# Editing a minibinder against a nuclear transport factor 2 family protein

The target is a bacterial nuclear transport factor 2 family protein.

Target sequence: MPVTTTILLSASLLALPTAVTANTADAASDDHAAVRAAVLDYVEGIYEVTPERIERSVHPELAKVGWGRDAEGNYNESPMTQQQLVDLAGSYNKDGRIPADAPKEIEVYDVLDKTASVKLTAAWGIDYMHLVKLDGRWMIRNVIWQSHPPQE

Starting binder sequence: MEEVVRAAFEAFRERFGSDVTAEALEEMIQKLVEQHEPPTPADVISSIVQLGFQSGVYLGEDDKREIAEMVREIFRQA

Predicted starting complex, target first:
Amino acid sequence: MPVTTTILLSASLLALPTAVTANTADAASDDHAAVRAAVLDYVEGIYEVTPERIERSVHPELAKVGWGRDAEGNYNESPMTQQQLVDLAGSYNKDGRIPADAPKEIEVYDVLDKTASVKLTAAWGIDYMHLVKLDGRWMIRNVIWQSHPPQE
Amino acid sequence: MEEVVRAAFEAFRERFGSDVTAEALEEMIQKLVEQHEPPTPADVISSIVQLGFQSGVYLGEDDKREIAEMVREIFRQA
Repeated sequence: MPVTTTILLSASLLALPTAVTANTADAASDDHAAVRAAVLDYVEGIYEVTPERIERSVHPELAKVGWGRDAEGNYNESPMTQQQLVDLAGSYNKDGRIPADAPKEIEVYDVLDKTASVKLTAAWGIDYMHLVKLDGRWMIRNVIWQSHPPQE
Repeated sequence: MEEVVRAAFEAFRERFGSDVTAEALEEMIQKLVEQHEPPTPADVISSIVQLGFQSGVYLGEDDKREIAEMVREIFRQA
């Protein structure tokens, strides 16, 4: 005596999850490219004597300190503010003394949604960098650097 | 022997340091002489290279060697 009622379920799912995944992949790819671009602004701003590239890529409250090695092998601590770095970019290579084949090698270690970690190899040595994303822009927040280590 | 130290810093500024201000140079000299009694040529070389870094002066490895030679010659002649 029971009448079996067959309910047809329309299981056609929209590709919305795929679209969300594609947008997330694009956002992650855009962040990686933007982090690299900020580090390029930093190194090329110094090589090409373009302080405005430092101003746009480096956080106003930059925490930068490095250890420069002299000809006798001694390291000396050199702290630097964002403004001092901007001023440095206007003078450092103004006479073209940096070799034309000077390295600008960027190794991006990790990019998260808010922070990133990068290694830059440049004419002056090795910069280890952390970046932060603020108001849609990636900016270099801190740098610890040293002169190139001695070669064997 | 502050006069020898000053001569070394002025020679650096003349040779490499058109962007090195007199104020930055004086600050580094005072810091150096406060920390050492007396500064050695090695102390002066380290401080001059640090002044260059802080003042936005690119110093390649040959430049650093030239600075070391210049400072040691100035001390030798004093």

Every structure and outcome here is a computed prediction, with no laboratory measurement behind it.

## 1. Glutamate in place of Ser46

The starting design is the first incumbent. Its Ser46, in helix 3, hydrogen-bonds to target Asp70. For binding to the target, glutamate here is predicted to be strongly detrimental. The variant has no reliable bound structure, probably because a small hydroxyl has given way to a negative charge facing another negative charge.

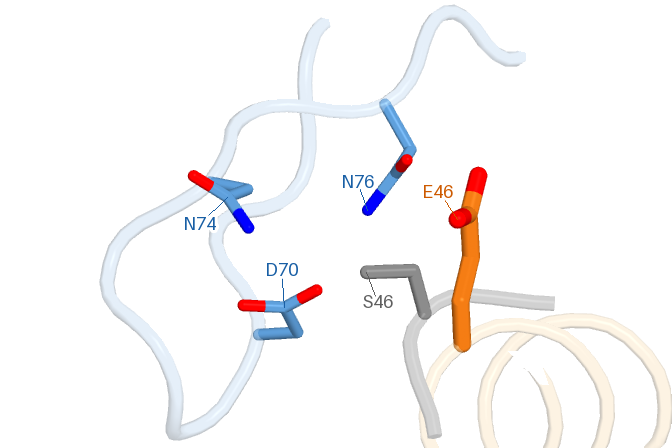
Glutamate in place of Ser46, with the old side chain gray, the new one orange, and target Asp70, Asn74 and Asn76 blue. Throughout, dashed lines are the polar contacts of just the one model drawn; some don't hold up in repeat predictions, and the text doesn't count them.

## 2. Glutamate in place of Gly56

Binder Gly56 lies in a loop, where its backbone hydrogen-bonds to target Ser91. Judged against the incumbent, the glutamate variant's predicted hold on the target is looser. Its placement becomes uncertain. Glycine allows close approaches and unusual backbone angles, and this loop may depend on either.

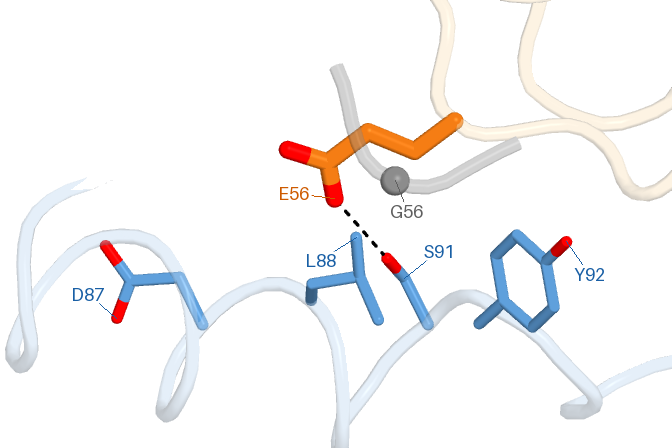
Glutamate in place of Gly56, beside target Asp87, Leu88, Ser91 and Tyr92.

## 3. Aspartate in place of Ser46

Aspartate now replaces the serine that hydrogen-bonds to target Asp70. Given this edit, the variant is expected to fall short of the incumbent in binding. No dependable complex emerges. The penalty is smaller than with glutamate, but losses with acids of both lengths suggest repulsion from Asp70.

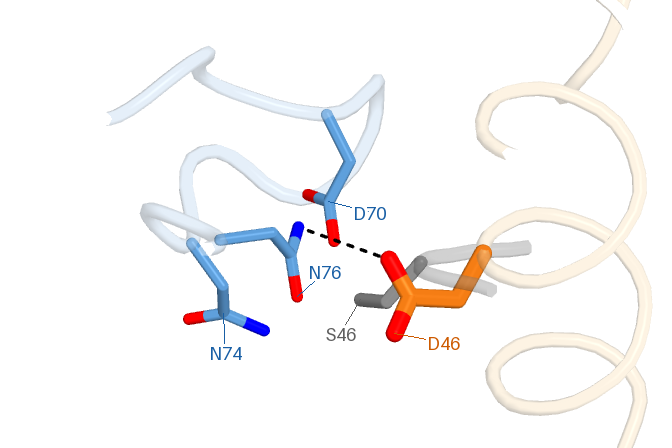
Aspartate in place of Ser46, near target Asp70, Asn74 and Asn76.

## 4. Proline in place of Arg65

Arg65, in binder helix 4, only grazes target Ala71. Applied to this binder, proline here is predicted to be detrimental to binding. The new contacts cannot be assigned with confidence. Since proline lacks the backbone hydrogen a helix needs, distortion of helix 4 is a likelier cause than the loss of so light a contact.

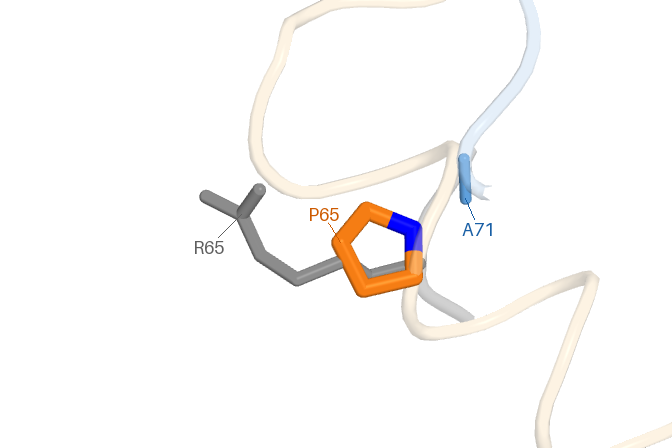
Proline in place of Arg65, next to target Ala71.

## 5. Tryptophan in place of Gly56

This edit puts the largest side chain on the loop residue whose backbone bonds to target Ser91. It sharply lowers predicted affinity and leaves the bound arrangement unresolved. Glutamate and tryptophan differ greatly in chemistry, so their shared difficulty is probably limited room or a backbone shape suited to glycine.

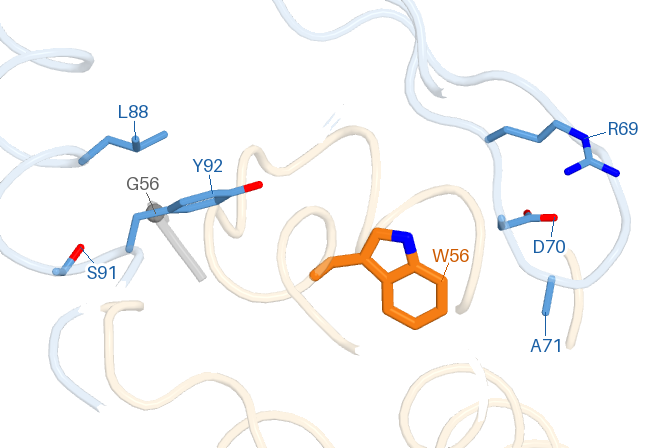
Tryptophan in place of Gly56, laid onto the earlier design's pose, with target Arg69, Asp70, Ala71, Leu88, Ser91 and Tyr92.

## 6. Tryptophan in place of Arg15

Arg15, in binder helix 1, sits close to another positive charge, target Arg97. With tryptophan here, predicted affinity is compromised. No trustworthy binding geometry results. Removing a like charge might have been expected to help, so the original contact does not explain the loss.

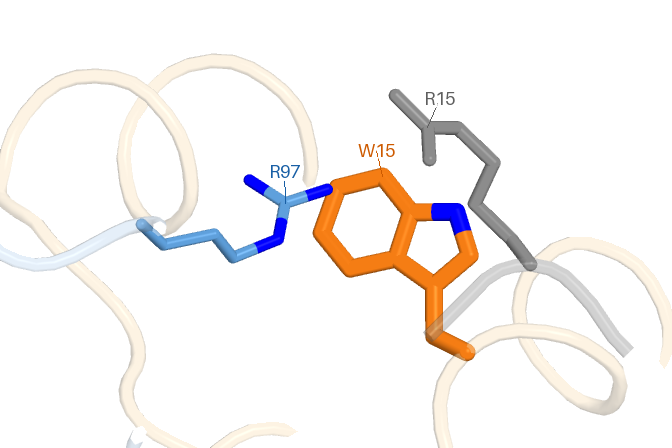
Tryptophan in place of Arg15, near target Arg97.

## 7. Aspartate in place of Gly60

Gly60, in a binder loop, has no consistent contact with the target. For binding, aspartate here is predicted to be strongly beneficial, and the variant becomes the incumbent.

Asp60 forms a salt bridge with target Arg97, which already pairs with binder Asp63. Elsewhere, binder Gln54 gains a hydrogen bond to the backbone of target Pro79, and binder Ala68 settles against target Glu72. A second acid beside Arg97 plausibly improves the charge match and helps seat the whole binder.

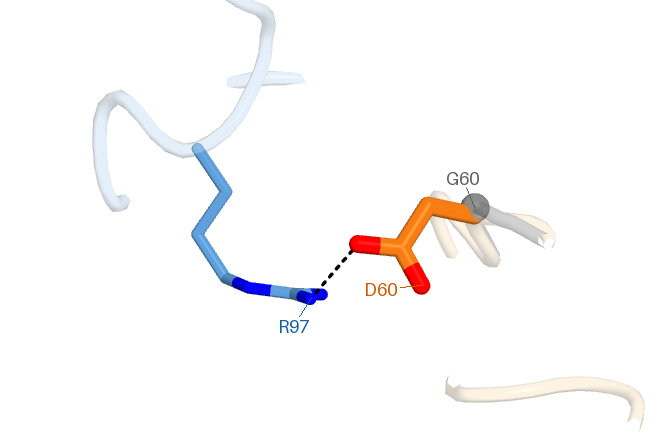
Aspartate in place of Gly60, with target Arg97.

## 8. Tyrosine in place of Gln54

Gln54, in binder helix 3, hydrogen-bonds to the backbone of target Pro79. Judged against the incumbent, the tyrosine variant's modelled hold is firmer, and the edit is carried forward with Asp60.

Tyr54 keeps that bond and lies against target Ser78, Pro79 and Met80. Ser78 also gains a hydrogen bond from binder Gln50 and contact with binder Phe53. Broader coverage of this target strand appears to outweigh the loss of the Asp60 salt bridge.

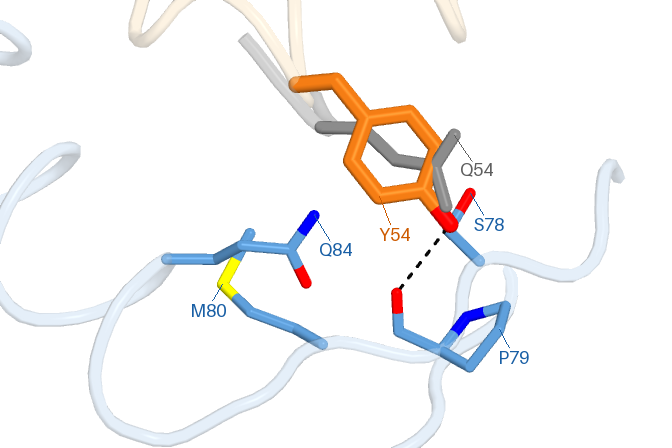
Tyrosine in place of Gln54, beside target Ser78, Pro79, Met80 and Gln84.

## 9. Alanine in place of Glu27, methionine in place of Phe53

Glu27, in binder helix 2, has no regular target partner, whereas Phe53, in helix 3, nestles among target Ser78, Met80, Leu88 and Trp145. Given both edits, the variant is expected to fall far short of the incumbent in binding.

Met53 retains only Trp145, and Ala27 adds no contact, though binder Ser46 regains its hydrogen bond to target Asp70. A flexible chain probably fills this largely hydrophobic site less well than a ring, but an effect of Ala27 cannot be excluded.

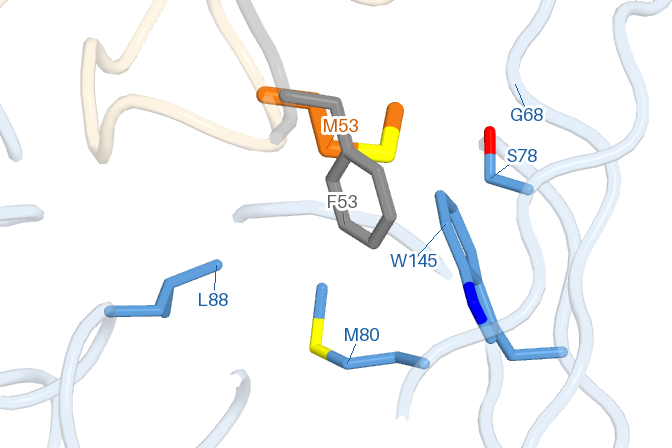
Methionine in place of Phe53, among target Gly68, Ser78, Met80, Leu88 and Trp145.

## 10. Proline in place of Asp19, methionine in place of Phe53

The same edit to the ring among target Ser78, Met80, Leu88 and Trp145 is paired with one at binder Asp19, a loop residue salt-bridged to target Lys94. Applied together, they are predicted to be highly detrimental to binding.

Pro19 loses the bridge and merely brushes target Ser91, while Met53 again keeps only Trp145. Among other shifts, binder Ile45, Gln50 and Ala68 lose contacts, and binder Arg15 approaches target Arg97. The repeated loss of packing casts suspicion on Met53 without isolating it.

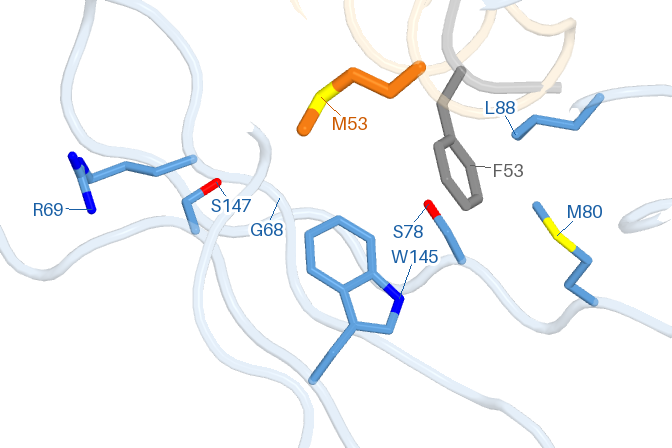
Methionine in place of Phe53, with target residues including Ser78, Met80, Leu88 and Trp145.

## 11. Phenylalanine in place of Asp19, leucine in place of Lys64

Binder Asp19 pairs with target Lys94, and Lys64, in binder helix 4, hydrogen-bonds to the backbone of target Arg69. Predicted affinity with these edits is essentially unaltered, so the incumbent stays.

Phe19 finds no lasting partner, and Leu64 only skims target Arg69 and Ala71. Binder Asp60 recovers its bridge to target Arg97. Either the two lost polar contacts contribute little, or the recovered bridge offsets them.

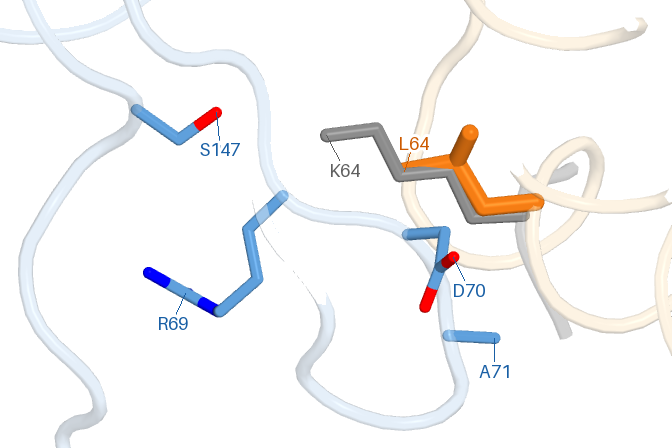
Leucine in place of Lys64, near target Arg69, Asp70, Ala71 and Ser147.

## 12. Leucine in place of Ser46, threonine in place of Ser55

Both serines lie in binder helix 3. In the incumbent, Ser46 lightly touches target Asp70, Tyr75 and Asn76, and Ser55 just reaches target Ser91. The variant's computed affinity is about the same, and neither edit is kept.

Leu46 rests against target Asp70, Asn74, Tyr75 and Asn76, while Thr55 remains marginal. Added contact thus need not improve a design. Position 46 seems to accept bulk, which supports charge as the earlier problem with the acids.

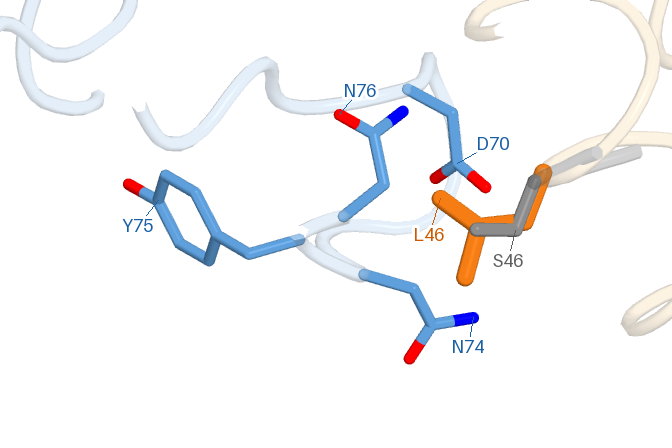
Leucine in place of Ser46, beside target Asp70, Asn74, Tyr75 and Asn76.

## 13. Methionine in place of Phe53, isoleucine in place of Val57

Binder Phe53 contacts target Ser78, Met80, Leu88 and Trp145, and Val57, in the following loop, grazes target Tyr92. For binding, this pair of edits is predicted to be strongly detrimental. The binder cannot be placed reliably. Met53 has now accompanied a large loss with three different partner edits, making it the likely common cause.

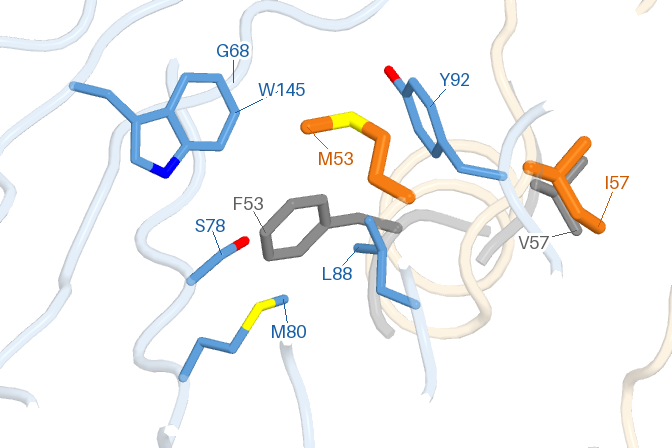
Methionine in place of Phe53 and isoleucine in place of Val57, with target Ser78, Met80, Leu88, Tyr92 and Trp145.

## 14. Phenylalanine in place of Lys64

A ring replaces the helix 4 lysine that bonds to the backbone of target Arg69. Judged against the incumbent, the variant's predicted hold is much looser, and no well-defined complex results. The missing hydrogen bond is unlikely to be the whole explanation, because the leucine variant also lacks it. A rigid ring may simply fit poorly here.

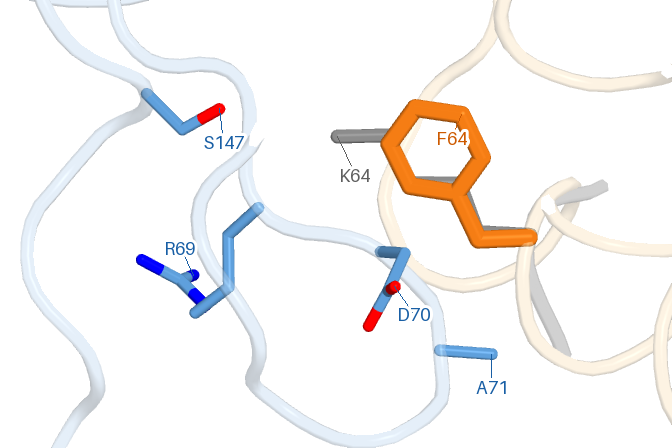
Phenylalanine in place of Lys64, near target Arg69, Asp70, Ala71 and Ser147.

## 15. Glutamine in place of Met28, isoleucine in place of Val33

Both positions belong to binder helix 2, and neither makes sustained contact with the target. Given these edits, the variant is expected to surpass the incumbent in binding, and both are carried forward.

The new residues also stay off the interface, but binder Asp60 again bridges to target Arg97. An indirect effect on the binder's fold is possible. The contacts do not establish the cause, and neither edit can be credited alone.

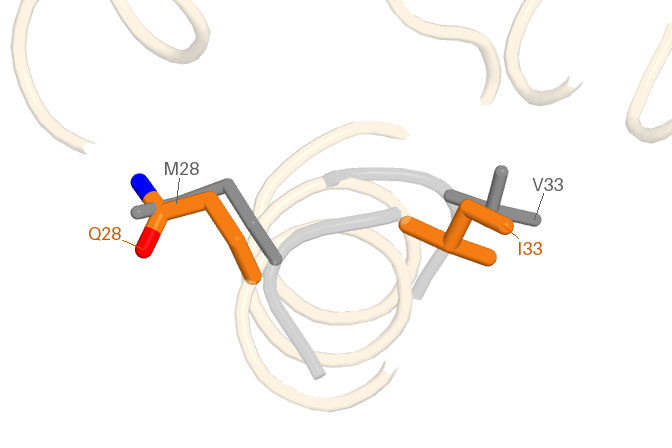
Glutamine in place of Met28 and isoleucine in place of Val33, with no target residue close enough to be drawn.

## 16. Histidine in place of Gln50

Gln50, in binder helix 3, lies against target Asn76 and hydrogen-bonds to it, to Ser78 and to the backbone of Glu77. Applied to this binder, histidine is predicted to be detrimental to binding.

His50 touches and bonds to Asn76 and Ser78 but misses the Glu77 backbone. Glutamine's flexible amide seems able to satisfy all three target partners in a way the ring cannot.

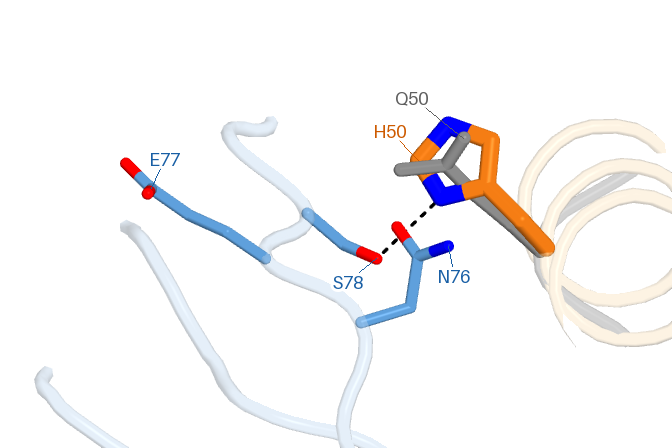
Histidine in place of Gln50, beside target Asn76, Glu77 and Ser78.

## 17. Tyrosine in place of Gln50

A larger ring now replaces the glutamine bonded to target Asn76, Glu77 and Ser78. This edit lowers predicted affinity.

Tyr50 leans on Asn76 and Ser78 but makes none of glutamine's hydrogen bonds. Binder Ser46 gains a backbone bond to Asn76, binder Tyr54 reaches target Gln84, and binder Arg65 leaves target Ala71. Both rings forfeit the Glu77 backbone bond, suggesting that packing cannot replace it.

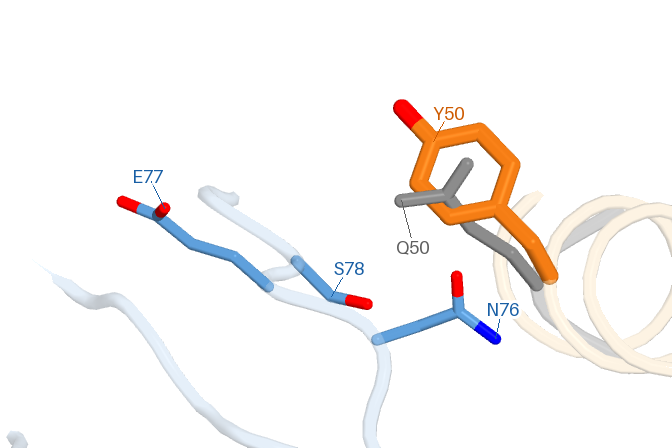
Tyrosine in place of Gln50, beside target Asn76, Glu77 and Ser78.

## 18. Tryptophan in place of Asp19, asparagine in place of Tyr58

Binder Asp19 bridges to target Lys94. Tyr58, in another binder loop, fits against target Tyr92, Arg97 and Ile98, and its backbone bonds to Arg97. With both edits, predicted affinity is severely compromised.

The bound structure is too uncertain to interpret. Because an earlier variant tolerates an aromatic residue at position 19, losing the Tyr58 ring is the likelier cause, though the edits are not separated.

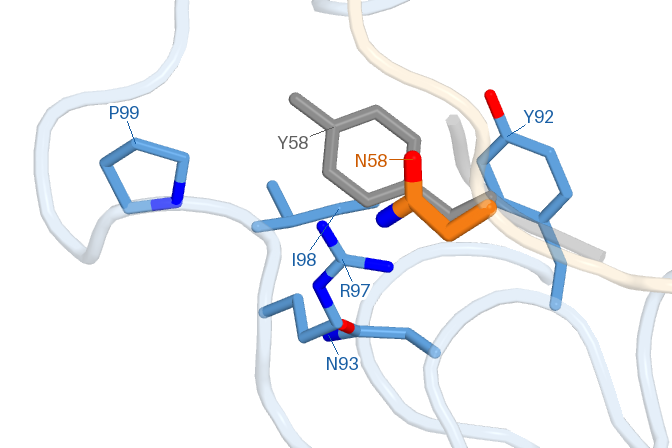
Asparagine in place of Tyr58, among target Tyr92, Asn93, Arg97, Ile98 and Pro99.

## 19. Histidine in place of Tyr58, methionine in place of Arg65

Binder Tyr58 contacts target Tyr92, Arg97 and Ile98, while Arg65, in helix 4, rests on target Ala71. For binding to the target, these edits are predicted to be detrimental.

Both new residues preserve those contacts. His58 even adds a hydrogen bond to Tyr92, and the backbone of binder Ser46 gains one to target Asn76. The contacts therefore do not explain the loss, although the smaller ring or the removed charge may contribute.

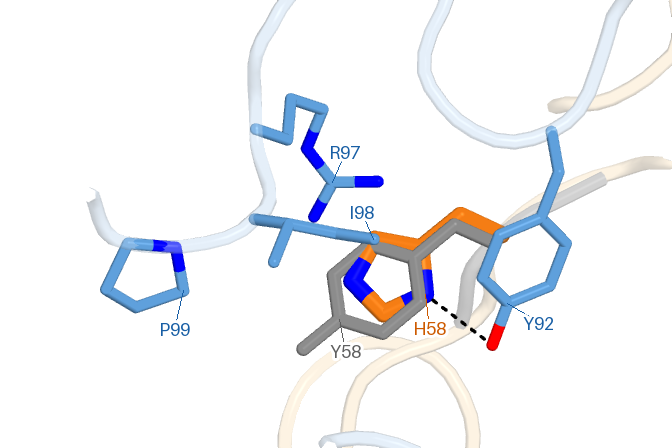
Histidine in place of Tyr58, with target Tyr92, Arg97, Ile98 and Pro99.

## The final design

The best design is variant 15, which ranks far above the start in predicted binding. It carries aspartate in place of Gly60, tyrosine in place of Gln54, glutamine in place of Met28 and isoleucine in place of Val33.

Final sequence: MEEVVRAAFEAFRERFGSDVTAEALEEQIQKLIEQHEPPTPADVISSIVQLGFYSGVYLDEDDKREIAEMVREIFRQA

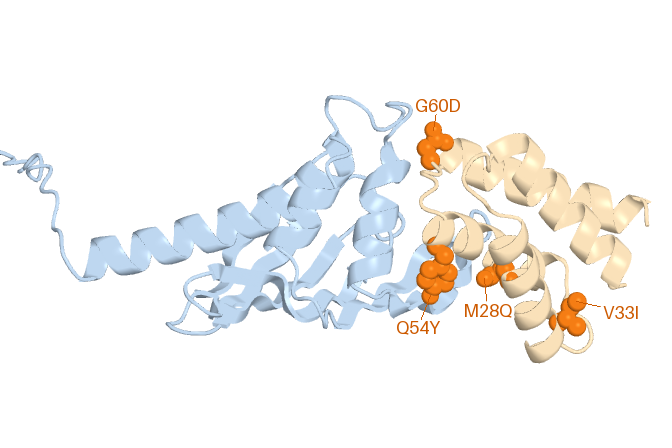
The whole final complex, with the target pale blue, the binder pale orange and the side chains that differ from the start as orange spheres.

## What this target wants from a binder

The predictions favor an interface built around three aromatic binder residues. Phe53 occupies the site formed by target Ser78, Met80, Leu88 and Trp145. Tyr54 covers the target strand from Ser78 to Met80, and Tyr58 lies against target Tyr92, Arg97 and Ile98.

Around these rings, they favor well-matched polar groups: glutamine at binder position 50 to bond with target Asn76, Glu77 and Ser78, and aspartate at 60 to join binder Asp63 at target Arg97. Glycine is preferred at 56, where the binder's backbone bonds to target Ser91 and Tyr92. Away from the interface, Gln28 and Ile33 are favored as a pair.

Binder positions 19, 46, 55 and 64 allow some latitude in paired edits. The predictions argue against acids at 46, glutamate or tryptophan at 56, rings at 50, phenylalanine at 64, tryptophan at 15 and proline at 65 in helix 4. They also disfavor every variant that gives up Phe53 or Tyr58, so both are best retained, although neither is edited alone.